The target is the bacterial ribonuclease VapC.

Target sequence: MSEPPQAPPRVLLDTSVVLATGISPIPGVQAISVATLAELHFGVLVAKTPEVRAERLRRLSILQRRFDPLPVDDAVADSYGQLAAAVVHAGRQPRRRVLDLLIAATAHAHDASLYTRNENDFEGLEHLIEVVPV

Starting minibinder sequence: MTREERRREILENIKARLRAAGFIILEVEREEFPDGSIRWTVFAMDAKEGRAGWRFSQHVPKSEQ

Predicted complex (target, then binder):
């Protein structure tokens, strides 16, 4: 007899993972934040050459077909406040890292592990979210 | 068991796992590869929050079919 089904974990992919190539398949049931979509739209608009813009548009199009991003709703806003306060309490200055914190807040609000290639960006938040380096 | 029956059994296991995790299945896709492997992709909504935007994929080698 096969084992009963196991519930897969929830996973939020940050922008670095979405953009990564050549990494191992990431387990679990996956989502992205609308903040990642915002970063990708910005990247298209600031591309320096037509070739770079075309590639960034191609990647954005693929992402939009594969994911319907999770919004910044009231629960994510509440989580953002908690994470931003934890950053301040850890002695770190507020920086222009709002999108990273909104991505982390989305993971927190949805009880998802945050998958990232830049785990140091989330130092001091490990008591509130699980951060998984890729 | 036929190959198609094994493929469906794997899909039903995926659906059961997602439902146990609180998801409603919205759409299922199968991709076939030249080496005989397939990939199931399942799109889901979180039932409690009413949020679509979740997906699960599983690659199934030919040897497992």
């Amino acid at each position: 007899m096969s084992e009963p089904p196991q519930a897969p974990p929830r996973v939020l992919l940050d922008t670095s993972v979405v953009l990564a190539t050549g990494i191992s398949p990431i387990p679990g049931v996956q989502a992205i934040s609308v903040a990642t979509l915002a970063e990708l739209h910005f990247g298209v608009l600031v591309a320096k050459t037509p070739e770079v813009r075309a590639e960034r548009l191609r990647r954005l199009s693929i992402l939009q077909r594969r994911f319907d991003p999770l919004p910044v709703d009231d629960a994510v806003a509440d989580s953002y406040g908690q994470l931003a306060a934890a950053v301040v309490h850890a002695g770190r200055q507020p920086r222009r890292r709002v999108l990273d914190l909104l991505i982390a807040a989305t993971a927190h609000a949805h009880d998802a592990s945050l998958y990232t290639r830049n785990e140091n960006d989330f130092e001091g938040l490990e008591h509130l979210i699980e951060v998984v380096p890729v | 068991m036929t190959r198609e029956e094994r493929r469906r059994e794997i899909l039903e296991n995926i659906k059961a796992r997602l439902r146990a995790a609180g998801f409603i299945i919205l759409e299922v896709e199968r991709e076939e590869f030249p080496d005989g492997s397939i990939r199931w992709t399942v799109f889901a909504m979180d039932a409690k929050e009413g949020r679509a935007g979740w997906r699960f994929s599983q690659h199934v080698p030919k040897s497992e079919q």

Every structure and binding outcome described here is computationally predicted, not measured.

## Asp46→Gln

Changing Asp46→Gln in the binder's second strand lowers predicted affinity. The aspartate forms a salt bridge with target Arg10. Glutamine instead hydrogen-bonds to target His110, while binder Glu49 loses its own bond to that histidine. The neutral amide probably cannot make up for the lost charge pair, and the starting sequence remains the working design.

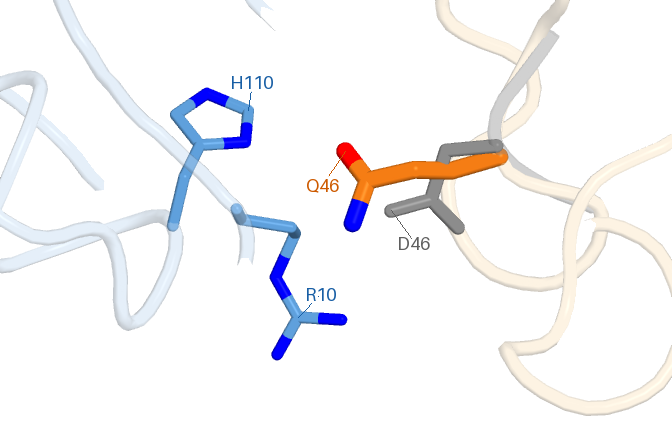
Asp46→Gln near target Arg10 and His110, with the old side chain gray, the new one orange and target residues blue. Here and below, any dashes link polar atoms that lie close in one sampled model; the text follows the consensus of the predictions, so the two can differ.

## Trp54→Thr

Trp54→Thr, in the binder's third strand, is predicted to be severely damaging. The indole lies against target Arg10, Val29, Gln30, Ala31, Leu70 and His110. With threonine, the binder can no longer be placed reliably, presumably because so small a side chain cannot span this surface. Tryptophan stays.

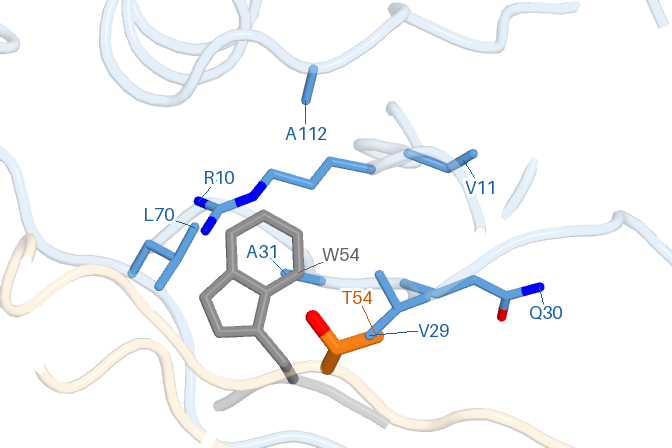
Trp54→Thr laid onto the earlier pose, with target residues including Arg10, Val29 and Leu70.

## Ile25→Pro and Arg51→Tyr

This variant pairs Ile25→Pro in the binder's first strand with Arg51→Tyr in a loop, and predicted affinity increases. Neither residue at position 25 has a lasting target contact. Arg51 rests on target Pro71 and forms a salt bridge with Asp73; tyrosine keeps both partners, now hydrogen-bonding to Asp73, and also reaches target Leu70 and His110. Binder Ala21 gains contact with target Pro8. The ring's broader footprint is a plausible cause, though the changes are not tested separately. Both enter the working design.

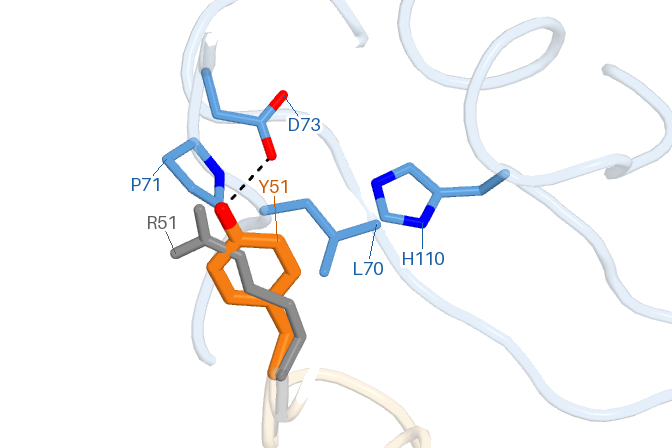
Arg51→Tyr with target Leu70, Pro71, Asp73 and His110.

## Phe56→Tyr

In the binder's third strand, Phe56→Tyr is predicted to be tolerated, with no clear gain. Either ring sits against target Pro8, Gly28 and Val29, so the hydroxyl seems to add little. The working design keeps phenylalanine.

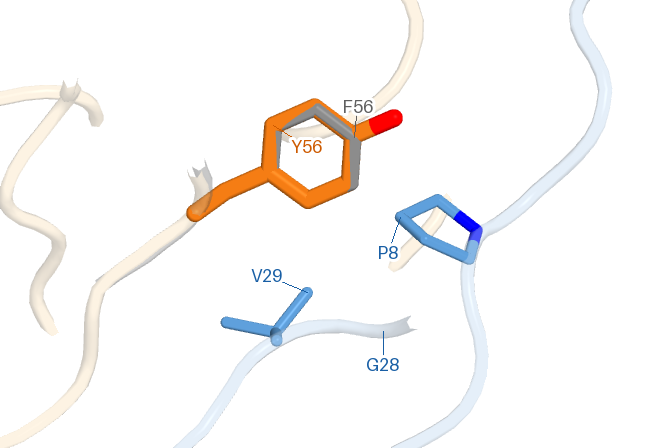
Phe56→Tyr beside target Pro8, Gly28 and Val29.

## Gly53→Leu

Predicted affinity decreases sharply with the binder loop change Gly53→Leu. Glycine skims target Gln30, Ala31, Asp68 and Leu70. Leucine only grazes Asp68, and binder Tyr51 loses contact with target Leu70 and His110. A bulky side chain may crowd this close approach or reshape the loop, and glycine is retained.

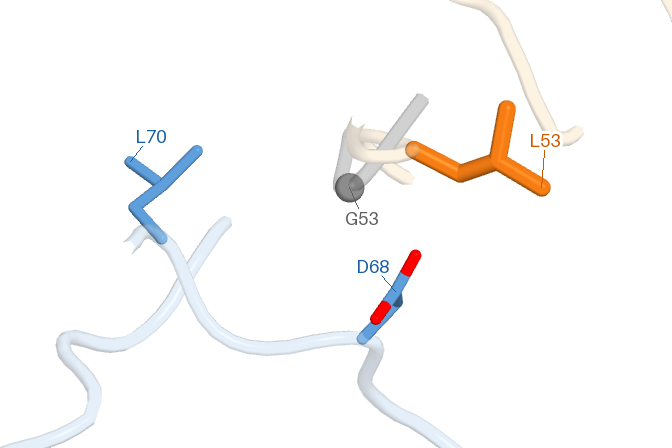
Gly53→Leu near target Asp68 and Leu70.

## Ala16→Tyr and Phe23→Val

Together, Ala16→Tyr in the binder's first helix and Phe23→Val in its first strand are predicted to weaken binding. Position 16 contacts target Pro5 either way, but valine scarcely reaches target Arg10 and Val29, where phenylalanine rested. Binder Arg17 loses its hydrogen bond to the target's Gln6 backbone, and binder Tyr51 comes away from target Leu70 and His110. Losing the ring at 23 may loosen the interface, although either change could contribute. Neither is kept.

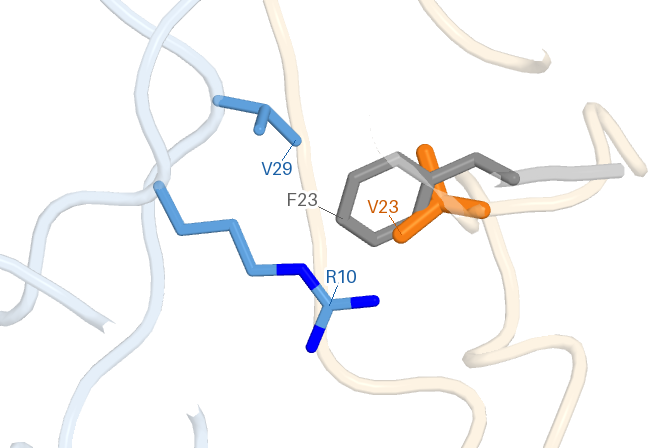
Phe23→Val with target Arg10 and Val29.

## Ala20→Leu and Phe23→Tyr

With Ala20→Leu in the binder's first helix and Phe23→Tyr in the following strand, predicted affinity is lower. Leucine gives up alanine's contact with target Ala7, while tyrosine stays on target Val29 and trades packing against Arg10 for a hydrogen bond. Binder Glu29 gains a salt bridge to target Arg66, but binder Arg17 loses its bond to target Gln6, and binder Leu18 leaves target Val29. The helix appears less well seated, though the pair does not show which change is responsible. Both are dropped.

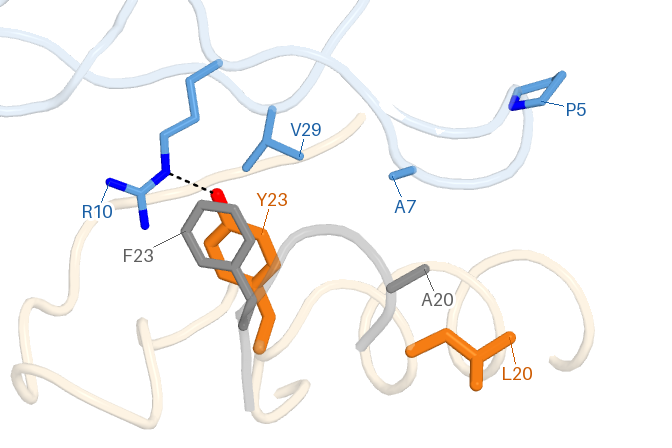
Ala20→Leu and Phe23→Tyr with target Pro5, Ala7, Arg10 and Val29.

## Ala21→Gly

Ala21→Gly, in the binder's first helix, is predicted to improve binding. Alanine contacts target Ala7 and Pro8, whereas glycine merely brushes Ala7 and Arg10, so the contacts do not explain the gain. Extra backbone freedom near the helix end may help. Gly21 joins the working design.

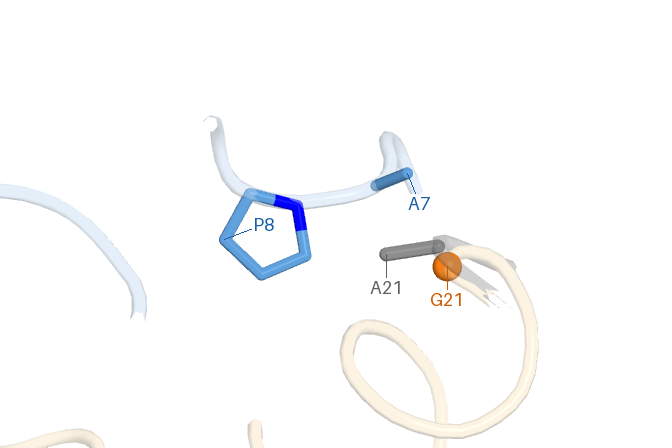
Ala21→Gly next to target Ala7 and Pro8.

## Arg8→Gln

Predicted affinity is essentially unchanged by Arg8→Gln, earlier in the same binder helix. Neither side chain engages the target consistently, which probably explains why losing the charge matters little. Arg8 stays.

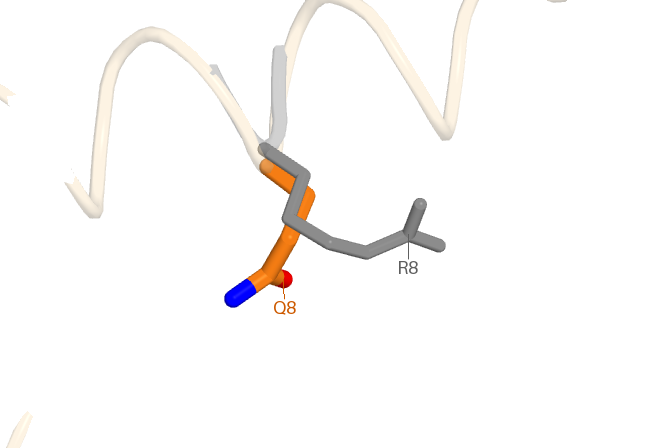
Arg8→Gln, with no target residue close enough to draw.

## Glu49→Thr

The binder loop change Glu49→Thr is predicted to strengthen binding. In the working design, the glutamate lies near target Asp73, another negative charge. Threonine is neutral and makes only glancing contact with target His110, so the benefit likely comes from relieving repulsion. Thr49 is carried forward.

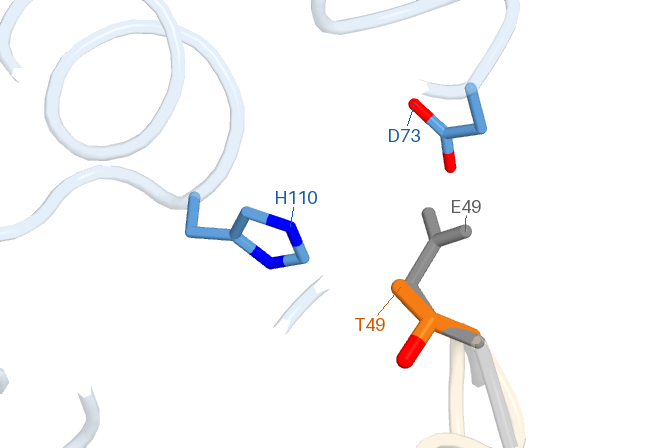
Glu49→Thr near target Asp73 and His110.

## Ile24→Glu

Ile24→Glu, in the binder's first strand, leaves predicted affinity about where it was. Neither residue holds a persistent target contact, so the new charge apparently has little to act on. The change is not adopted.

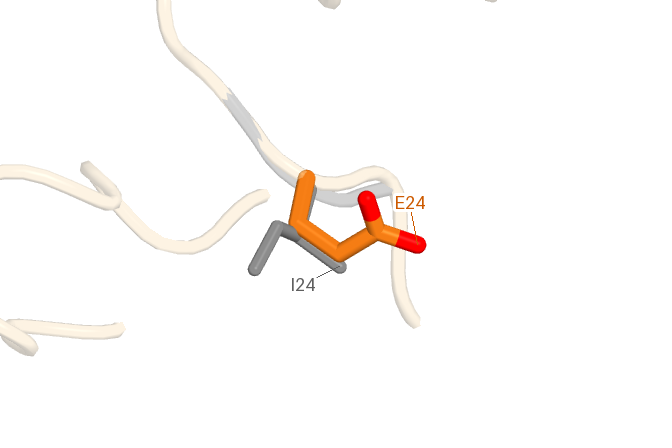
Ile24→Glu, with no target residue within drawing range.

## Arg55→Leu

Arg55→Leu, in the binder's third strand, is predicted to be roughly neutral. Both residues make a main-chain hydrogen bond with the backbone of target Gln30 and lie against target Arg66 and Phe67. Leucine loses a hydrogen bond to the Arg66 backbone but removes a positive charge beside that arginine, and binder Ser57 gains a hydrogen bond to it. These effects may cancel. The working design retains Arg55.

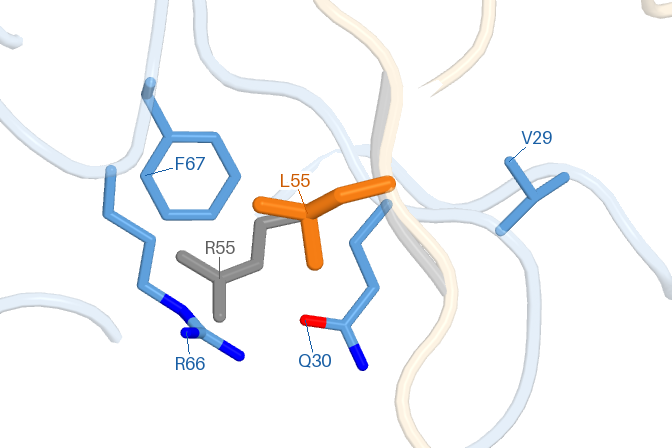
Arg55→Leu with target Val29, Gln30, Arg66 and Phe67.

## Trp54→Glu

Predicted affinity is far lower with Trp54→Glu in the binder's third strand. The variant has no dependable docking position, whereas tryptophan spans the target from Arg10 and Val29 to Leu70 and His110. Although a carboxylate could in principle pair with Arg10, glutamate, like threonine, lacks the broad nonpolar face this site seems to need. It is discarded.

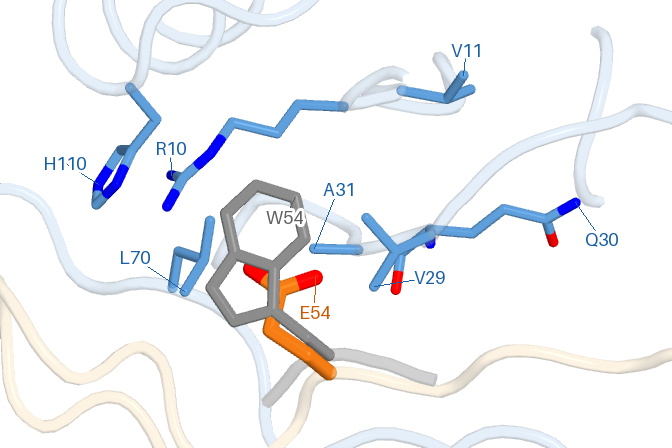
Trp54→Glu laid onto the earlier pose, with target residues including Arg10, Val29, Leu70 and His110.

## Phe23→Tyr

On its own, Phe23→Tyr in the binder's first strand is predicted to impair binding. The ring still meets target Arg10 and Val29 and adds a hydrogen bond to Arg10, while binder Arg17 loses its packing against target Gln6. Accommodating the hydroxyl and stripping its water may cost more than the bond returns. Phe23 remains.

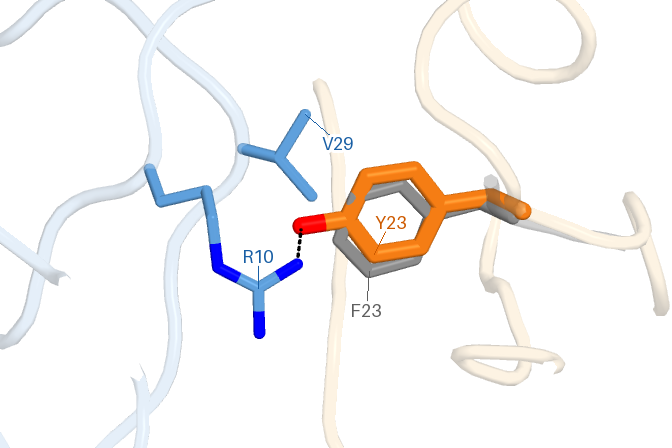
Phe23→Tyr beside target Arg10 and Val29.

## Leu18→Phe

Leu18→Phe, in the binder's first helix, is predicted to weaken binding greatly. Both side chains contact target Val29, but neighboring binder Arg17 loses its hydrogen bond to the target's Gln6 backbone and its packing against Gln6 and Pro8. The larger ring plausibly displaces the helix from the target's N-terminal segment. Leucine is kept.

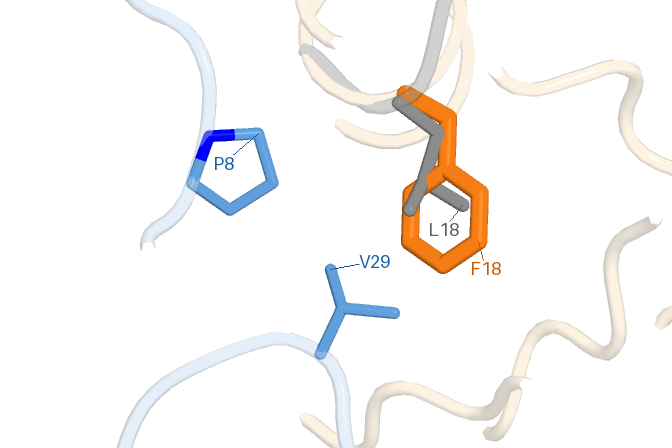
Leu18→Phe with target Pro8 and Val29.

## Ala20→Thr

Predicted affinity holds about level with Ala20→Thr in the binder's first helix. Alanine nestles against target Pro5 and Ala7; threonine keeps the Ala7 contact and hydrogen-bonds to the Pro5 backbone instead. This looks like an even exchange, and Ala20 stays.

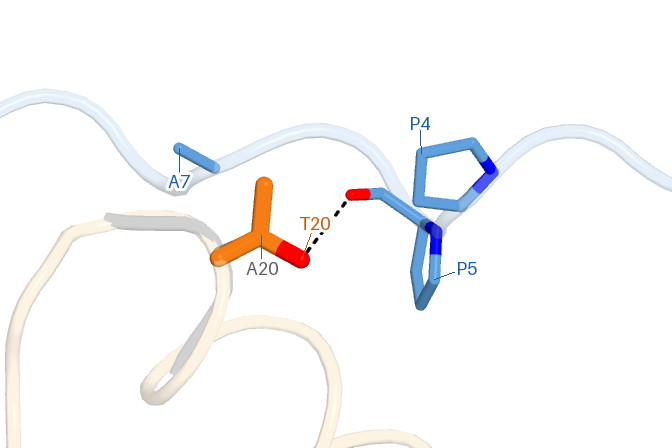
Ala20→Thr near target Pro4, Pro5 and Ala7.

## Phe43→Tyr and Phe56→Pro

Combining Phe43→Tyr and Phe56→Pro, in the binder's second and third strands, is predicted to be highly damaging. Phe43 only grazes target Arg66, while Phe56 covers target Pro8, Gly28 and Val29. With both replaced, the binder's placement becomes uncertain. Proline removes an aromatic ring and may distort the strand that pairs with the target, but its effect is not isolated. Neither change is retained.

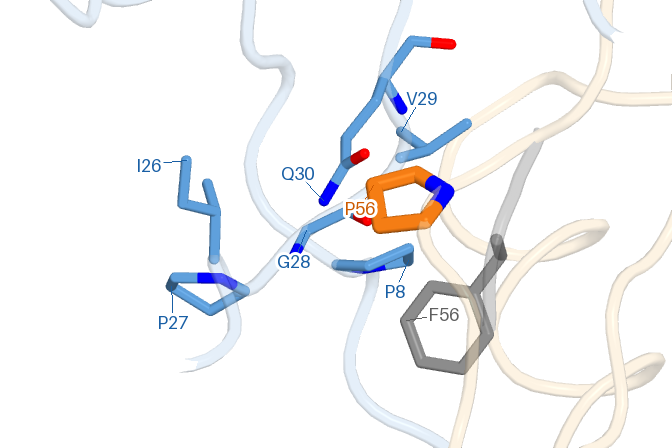
Phe56→Pro laid onto the earlier pose, with target residues including Pro8, Gly28 and Val29.

## The resulting design

The best design of the series carries Ala21→Gly, Ile25→Pro, Glu49→Thr and Arg51→Tyr, and its predicted affinity is much higher than that of the starting binder.

Final sequence: MTREERRREILENIKARLRAGGFIPLEVEREEFPDGSIRWTVFAMDAKTGYAGWRFSQHVPKSEQ

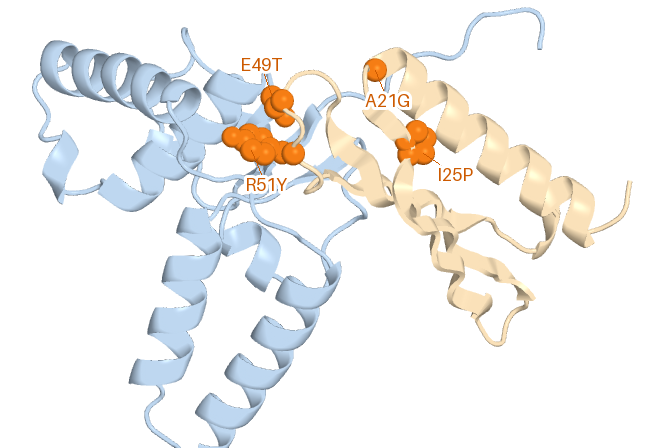
The final complex, with the target pale blue, the binder pale orange and side chains that differ from the start as orange spheres.

## What VapC wants from a binder

The predictions favor a binder strand that hydrogen-bonds through position 55 to the backbone of target Gln30, with an aromatic residue on either side. Binder Trp54 covers the surface around target Val29, Leu70 and His110, and neither threonine nor glutamate can replace it. Position 56 accepts phenylalanine or tyrosine, and position 55 arginine or leucine. Proline is probably best kept out of this strand.

Around target Arg10 and Val29, the favored binder residues are a negatively charged Asp46, a plain aromatic ring at Phe23, and leucine rather than a bulkier ring at 18. The latter two appear to help hold binder Arg17 against target Gln6 and Pro8. Further along the helix, alanine or threonine suits position 20, and glycine is preferred to alanine at 21.

In the binder loop, the predictions favor glycine at 53, neutral threonine at 49 near target Asp73, and Tyr51, tested only together with Pro25, lying across target Leu70, Pro71, Asp73 and His110. They argue against bulk where the chains approach closely, an acid beside target Asp73, and assuming that an added hydrogen bond will pay for itself.